A tyrosine in a surface loop stands out at this site on an FHA domain-containing protein from a Candidatus Bathyarchaeota archaeon: it offers both a ring to lean against and a hydroxyl for hydrogen bonding. Our binder is a helical minibinder of 91 residues. All structures here are computed, and every effect on binding is a judgment of the modelled interface rather than a measurement.

Target: MNWKCPSCGHDNAENIGVCEACGLTKPETVEAAPVQLPVAKLIGIDGIVAGLEFLIASSKVVVGRPVPGVEPDIKINDPYVSRKHAQILFENGKFYIEDLGSTNGTFINDKLITERVELKDGDIIKLGLAMLKFSLQ

Starting binder: QKAEKEFLKAVKNKKLARKIIKLYKKLRKKFKKEKKKRRELFSYFQMFIHRLRKMSEKEREKFMKKMIKAMKAVLKTGSDKALDEMLKALD

Modelled complex:
């Protein structure tokens, strides 16, 4: 079975022990897996997102209000949310959030963020009137 | 409160700022039995403070006067429509 490098996404033949594109050593027992992410999601707790859940399915996801021609990875149809409002990043085993120049700001546990911030299990993210809990399994 | 302290630090016109804080407290009292409206009010206040930080002082005074008018409208009607129209994202 070919294997996909979890670092760069290159497909490598089964007999190749080091990724040909980036030099990462083949993970033991992983046969053809994408970048491994811990199971993490945003759980909507208030506003238009209440009762919804959003899987964080890649190492970089953009959160925002969808409009024709701009489709964020996590879509919040709240009129106070910017088209490219914030992004969630997975780097070095940790999740982070940063504001992308939103009109109304990004708040973590009721505190405005002005720089990239590590997300911890249970953190409350507020974008516009939408409130979401970061859940890490 | 921490949000009120941040607001006072962000603006020079303390008279207008204190009037907004007074109106905010009146709105919190008006909605004391309406937990969802109180959360939304706090979110509106946070968004308002964030947007003020991006403005010149002249722009801040103008925006603060708009906020006062909107808060008075909410006190009168019980509806947050005036704040909604003021704080929609501009992108």
């Amino acid at each position: 079975m070919n294997w996909k490098c979890p670092s760069c996404g290159h497909d490598n033949a089964e007999n190749i022990g080091v990724c040909e594109a980036c030099g990462l050593t083949k993970p033991e027992t992983v046969e053809a897996a994408p970048v491994q992410l811990p199971v993490a999601k945003l759980i909507g707790i208030d506003g238009i997102v209440a009762g919804l859940e959003f899987l964080i399915a890649s190492s970089k996801v953009v959160v925002g209000r969808p409009v024709p021609g701009v489709e964020p990875d996590i879509k919040i149809n709240d009129p106070y949310v910017s088209r490219k409002h914030a992004q969630i990043l997975f780097e070095n085993g940790k999740f982070y959030i940063e504001d992308l120049g939103s009109t109304n700001g990004t708040f973590i546990n009721d505190k405005l963020i002005t720089e990239r911030v590590e997300l911890k299990d249970g953190d409350i993210i507020k974008l516009g009137l939408a409130m979401l809990k970061f859940s890490l399994q | 409160q921490k949000a009120e302290k941040e607001f006072l630090k962000a603006v020079k016109n303390k008279k207008l700022a204190r009037k907004i804080i007074k109106l905010y407290k009146k709105l919190r009292k008006k909605f004391k039995k309406e937990k969802k409206k109180r959360r939304e009010l706090f979110s509106y206040f946070q968004m308002f403070i964030h947007r003020l930080r991006k403005m010149s002082e002249k722009e801040r005074e103008k925006f603060m006067k708009k906020m006062i008018k909107a808060m008075k409208a909410v006190l009168k009607t019980g509806s947050d429509k005036a704040l909604d129209e003021m704080l929609k994202a501009l992108d």

The tyrosine is the target's Tyr80, initially surrounded by the binder's Tyr44, Met47, Asp84, Leu87 and Ala89. Binder helix 3 runs across the site, from the target's Asp46 past Lys126 to the loop around Asn104, while helix 5 and the tail reach the loop bearing Tyr80. Every change is made to the binder and compared with the current lead, the best design so far.

## Trial 1: Positions 2 and 88

Changing lysine 2 to arginine and lysine 88 to histidine ranks worse. Position 2 is off the interface in both forms. In the tail, Lys88 rests against the target's Pro79, a contact the shorter histidine does not keep. Hydrogen bonds to the target's Tyr80 and Asn104 also disappear, as does the contact with its Leu129. A loosened tail is a plausible cause, though the changes are not separated.

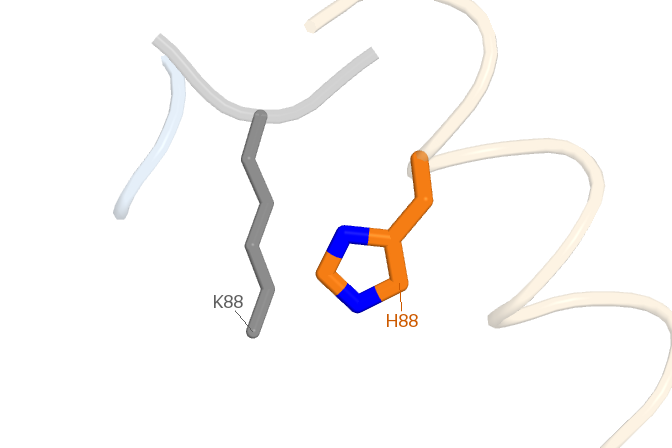
Lysine 88 to histidine, with the old binder laid onto the new pose and no target residue near enough to draw; close-ups show old side chains in gray, new ones in orange and target residues in blue. The close-ups each come from a single predicted structure, whose polar contacts are dashed; the text goes by what most predictions agree on, which may be fewer bonds.

## Trial 2: Positions 46 and 84

Glutamine 46 to arginine, with aspartate 84 to histidine, is predicted to destabilize the complex greatly. In the lead, Gln46 lies against the target's Phe107 and hydrogen bonds to Lys126 and the backbone of Asp110, while Asp84 hydrogen bonds to the target's Tyr80. The variant has no reliable placement. Arginine beside Lys126 could be repelled, but either change may be responsible.

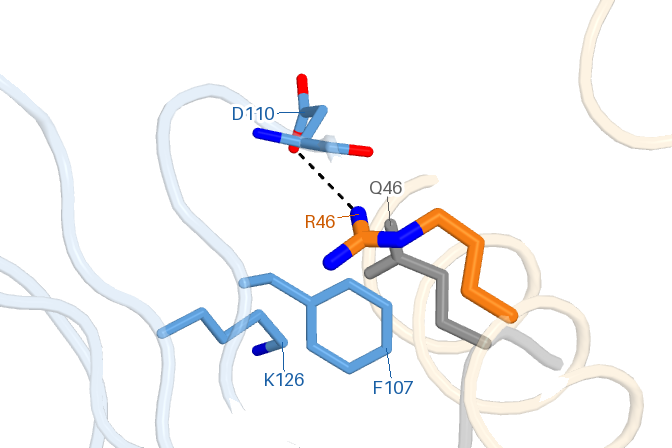
Glutamine 46 to arginine, with the target's Phe107, Asp110 and Lys126.

## Trial 3: Position 36

Lysine 36 to arginine is strongly disfavored by the calculation. Lys36, on helix 3, forms a salt bridge with the target's Asp46. Arginine keeps the charge, yet the binder can no longer be placed with confidence. Its broader tip may fit poorly, although the contacts do not establish why.

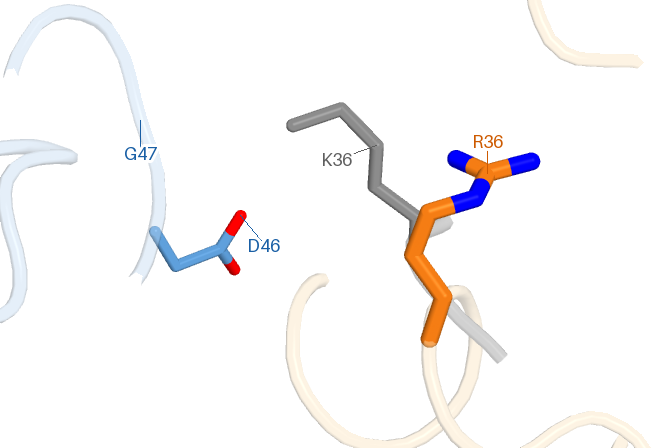
Lysine 36 to arginine, with the target's Asp46 and Gly47.

## Trial 4: Positions 43 and 51

The pairing of serine 43 to histidine and arginine 51 to tyrosine ranks far worse. Ser43 hydrogen bonds to the target's Lys126; Arg51, two helical turns along, meets the target's Thr103 and hydrogen bonds to Asn104. The new pose is too uncertain to read. A ring may crowd the space that serine occupies, or tyrosine may lack arginine's flexible reach.

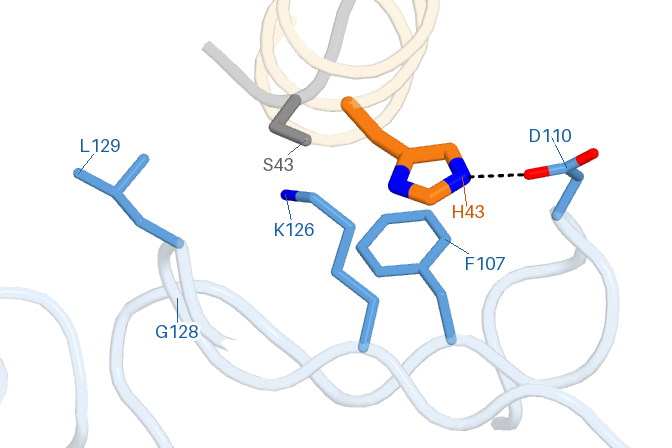
Serine 43 to histidine, with the target's Phe107, Asp110, Lys126, Gly128 and Leu129.

## Trial 5: Position 56

Serine 56 to proline is predicted to stabilize the complex. Neither residue makes lasting contact with the target, so no direct interaction explains the gain. Proline restricts the backbone and may steady this loop between helices 3 and 4. Pro56 is carried forward.

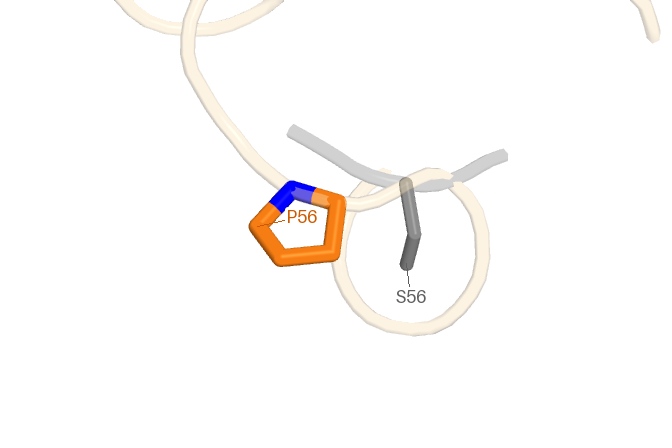
Serine 56 to proline, with no target residue close enough to show.

## Trial 6: Position 40

Glutamate 40 to threonine is predicted to be very harmful. Glu40, on helix 3, lies against the target's Leu129, a reminder that a charged side chain also has carbons to offer. The variant finds no dependable pose. Threonine is shorter and less suited to helices, and either property could matter.

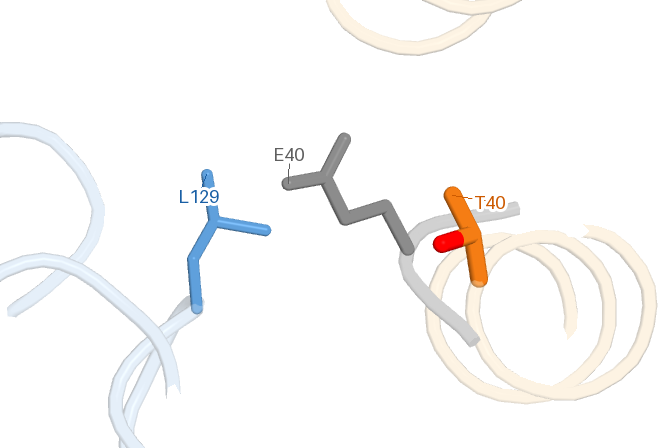
Glutamate 40 to threonine, beside the target's Leu129.

## Trial 7: Positions 46 and 84

Together, glutamine 46 to leucine and aspartate 84 to glutamate rank far worse. Leucine might suit the target's Phe107, but its side chain cannot hydrogen bond to Lys126 or Asp110. Glutamate keeps its charge but moves it farther out, perhaps overshooting the target's Tyr80. With the binder's placement uncertain, both explanations remain conjecture.

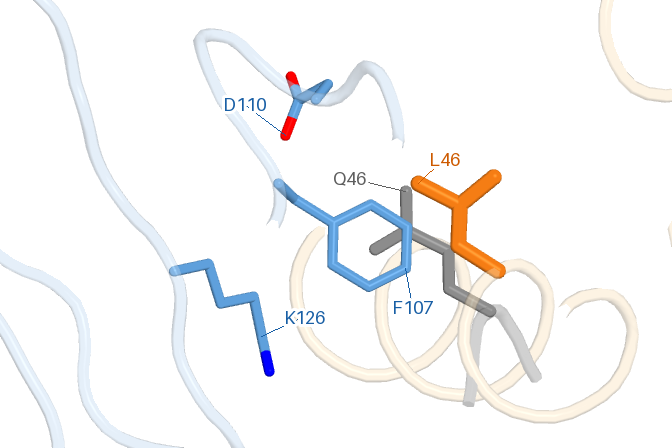
Glutamine 46 to leucine, with the target's Phe107, Asp110 and Lys126.

## Trial 8: Positions 43, 46 and 84

Serine 43 to aspartate, glutamine 46 to serine and aspartate 84 to glutamate are heavily disfavored as a set. Asp43 forms a salt bridge with the target's Lys126 but sits near the like charge of Asp110. Ser46 still touches the target's Phe107 without glutamine's hydrogen bonds, and Glu84 lets go of Tyr80. The binder shifts, and its Arg39 abandons the target's Asp46 for Asp110. New salt bridges evidently need not compensate for what is lost.

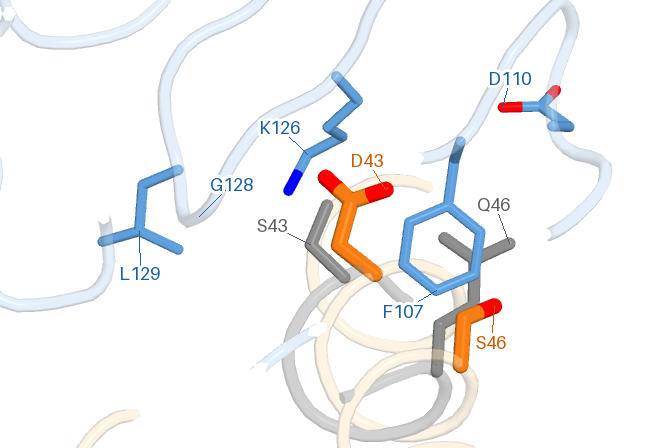
Serine 43 to aspartate and glutamine 46 to serine, with the target's Phe107, Asp110, Lys126, Gly128 and Leu129.

## Trial 9: Positions 50 and 65

Histidine 50 to tyrosine, with lysine 65 to arginine, is favored by the calculation. In the current lead, His50 sits against the target's Asn104, Gly105 and Leu112 and hydrogen bonds to the Gly105 backbone. Tyrosine gives up that bond but keeps these neighbors and adds Thr103. Broader coverage of the loop is a likely explanation, since binder position 65, on helix 4, stays off the target; neither change is tested alone, however. Both join the lead.

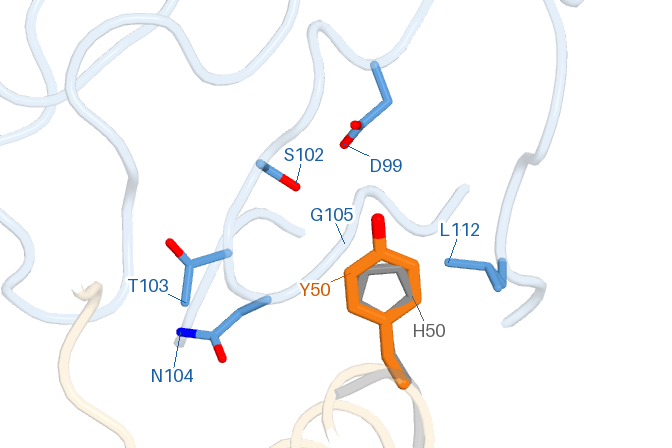
Histidine 50 to tyrosine, with the target's Asp99, Ser102, Thr103, Asn104, Gly105 and Leu112.

## Trial 10: Positions 36, 38 and 40

Combining lysine 36 to arginine, arginine 38 to alanine and glutamate 40 to threonine is predicted to destabilize the complex severely. Position 36 only grazes the target's Asp46 before and after, and position 38 makes no lasting contact. Thr40 loses the target's Leu129, and the binder's Tyr44 and Asp84 lose their hydrogen bonds to Tyr80. The changes at 36 and 40 each fared badly alone, so we learn little about Ala38.

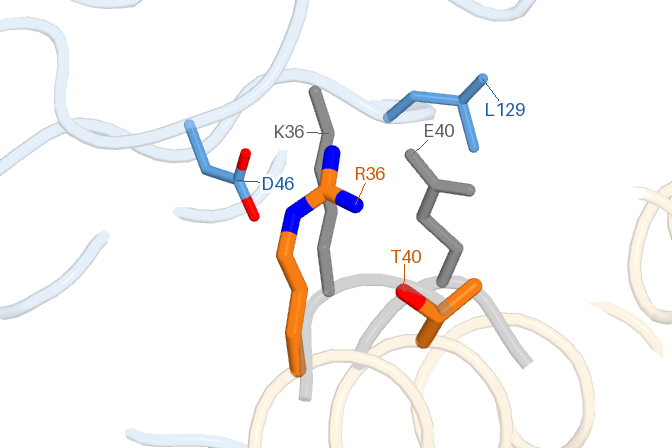
Lysine 36 to arginine and glutamate 40 to threonine, with the target's Asp46 and Leu129.

## Trial 11: Positions 46, 84 and 91

A variant with glutamine 46 to aspartate, aspartate 84 to phenylalanine and aspartate 91 to proline ranks much worse. The binder's new Asp46 pairs with the target's Lys126 but lies close to the negative Asp110. Phe84 meets the target's Pro79 and Tyr80, with no side-chain hydrogen bond to offer. Pro91 forfeits the terminal aspartate's salt bridges to the target's Arg65 and Arg83, and backbone bonds from the binder's Leu87 and Ala89 vanish too. Each change has a plausible cost.

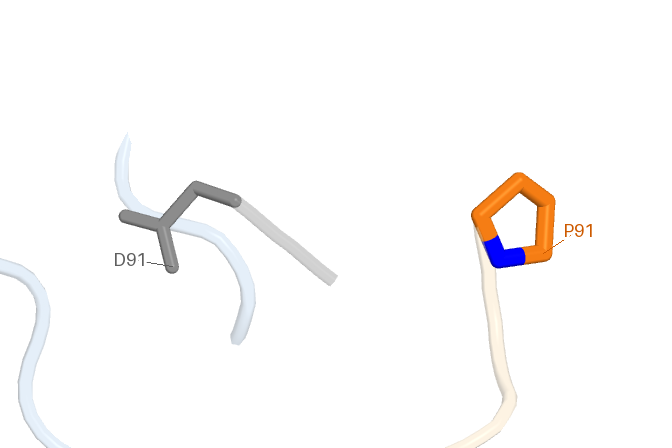
Aspartate 91 to proline, with the old binder laid onto the new pose and no target residue within drawing range.

## Trial 12: Positions 39, 51 and 88

The calculation strongly disfavors arginine 39 to phenylalanine, arginine 51 to glutamate and lysine 88 to phenylalanine in combination. In the lead, Arg39 forms a salt bridge with the target's Asp46, Arg51 touches Thr103, and Lys88 brushes the Tyr80 and Asn104 loops. No trustworthy pose emerges for the variant. Phenylalanine cannot replace that salt bridge, but we cannot apportion the damage.

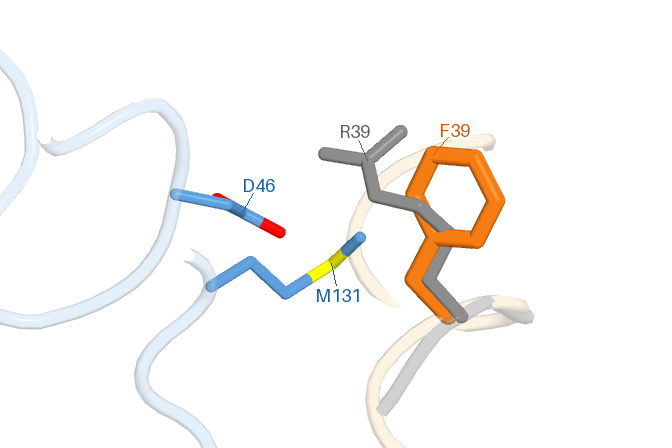
Arginine 39 to phenylalanine, with the variant laid onto the earlier pose beside the target's Asp46 and Met131.

## Trial 13: Positions 2, 29 and 42

Lysine 2 to glutamate, lysine 29 to arginine and phenylalanine 42 to histidine are together predicted to be helpful. Positions 2 and 29, on helices 1 and 2, remain off the interface. Phe42 merely leans on the target's Asp110, whereas histidine keeps that contact and adds a hydrogen bond. The binder's Gln46 gains a bond to the same carboxylate. A polar ring probably suits this charged neighbor better, though the distant changes may contribute. All three are kept.

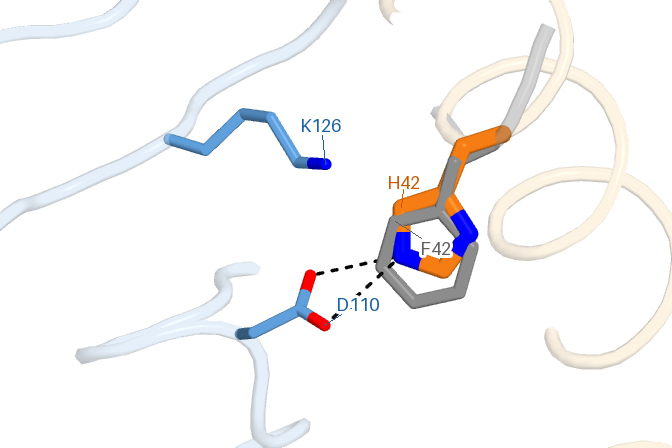
Phenylalanine 42 to histidine, with the target's Asp110 and Lys126.

## Trial 14: Positions 41, 60 and 62

Changing leucine 41 to alanine, arginine 60 to lysine and lysine 62 to alanine ranks far worse. None of these positions, on helices 3 and 4, holds a contact with the target. Yet the binder moves, losing its salt bridge from Lys36, its Glu40 contact with the target's Leu129, and its Tyr44 hydrogen bond to Tyr80. Trimming Leu41 may remove internal support for helix 3.

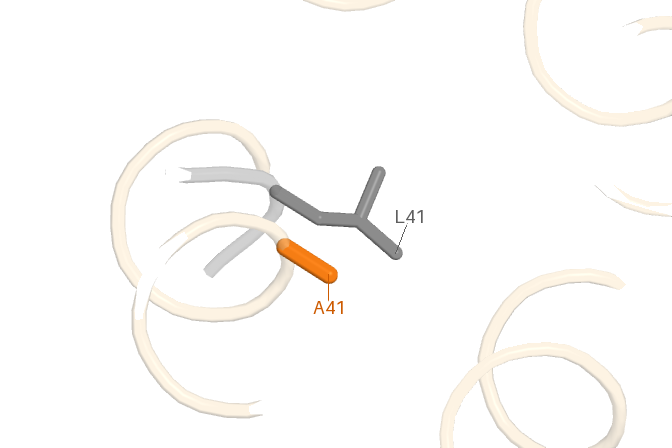
Leucine 41 to alanine, with no target residue near enough to appear.

## Trial 15: Position 48

Phenylalanine 48 to leucine is predicted to be highly harmful. Neither side chain engages the target, and the only loss is a distant hydrogen bond from the backbone of the binder's Asp91 to the target's Arg83. That hardly explains so large an effect; the aromatic ring may brace the binder's own fold.

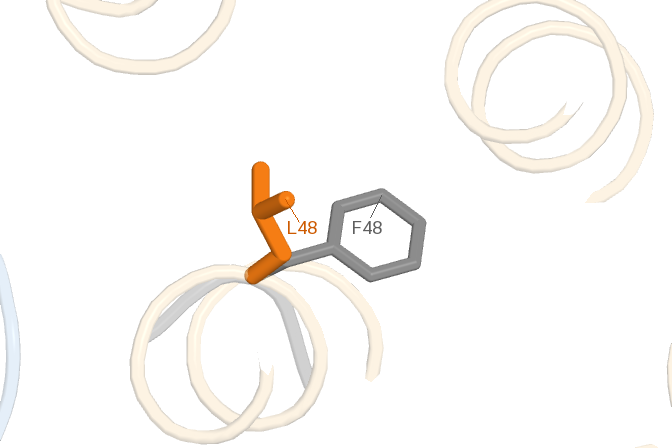
Phenylalanine 48 to leucine, with no target residue close enough to draw.

## Trial 16: Positions 11 and 32

Valine 11 to alanine, with lysine 32 to arginine, is sharply disfavored. Both lie in binder loops away from the interface, but the pose shifts. The binder's Tyr44 leaves the target's Tyr80 and its Glu40 leaves Leu129, while new contacts form through binder residues Tyr50, Leu87 and Asp91. Why such remote changes move the binder is unclear.

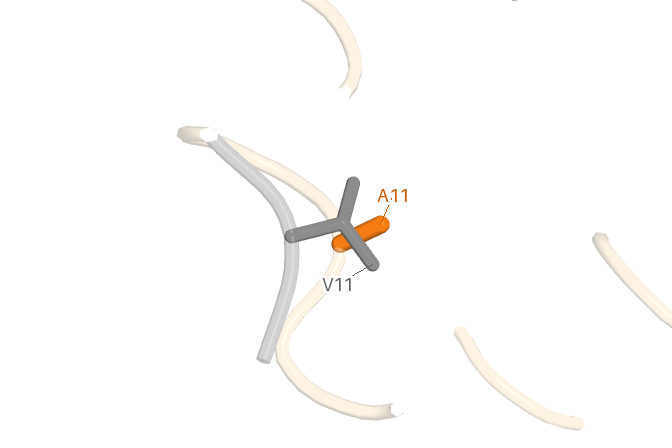
Valine 11 to alanine, with no target residue in drawing range.

## What this target wants

The best design comes from trial 13 and carries Glu2, Arg29, His42, Tyr50, Pro56 and Arg65. It ranks far better than the start, and its interface is predicted with confidence.

Final binder: QEAEKEFLKAVKNKKLARKIIKLYKKLRRKFKKEKKKRRELHSYFQMFIYRLRKMPEKEREKFMRKMIKAMKAVLKTGSDKALDEMLKALD

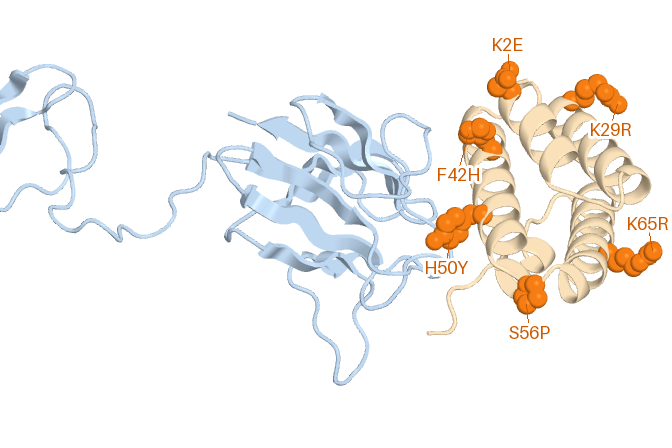
The final complex, with the target in pale blue, the binder in pale orange and side chains that differ from the start as orange spheres.

The predictions favor enclosing the target's Tyr80 with both hydrogen bonds, from the binder's Tyr44 and Asp84, and nonpolar surface, from Met47, Leu87 and Ala89. In the tail, they favor Lys88 beside the target's Pro79 and an acidic residue 91 near its Arg65 and Arg83.

Along helix 3, the favored pattern is lysine at 36 and arginine at 39 for the target's Asp46, and a long glutamate at 40 for its Leu129. Facing the target's Asp110 and Lys126 are uncharged polar residues: histidine at 42, a small serine at 43 and glutamine at 46. Tyrosine at 50 and arginine at 51 cover the target's Thr103 loop, with proline at 56 just beyond. Many of these preferences rest on combined changes, and some positions were never varied.

The calculations argue against acids at 43 or 46, where attraction to the target's Lys126 comes with repulsion from Asp110, and against shrinking hydrophobic residues behind the interface, most clearly the binder's Phe48. Even a swap that keeps the charge, such as arginine at 36, can be predicted to cost a great deal.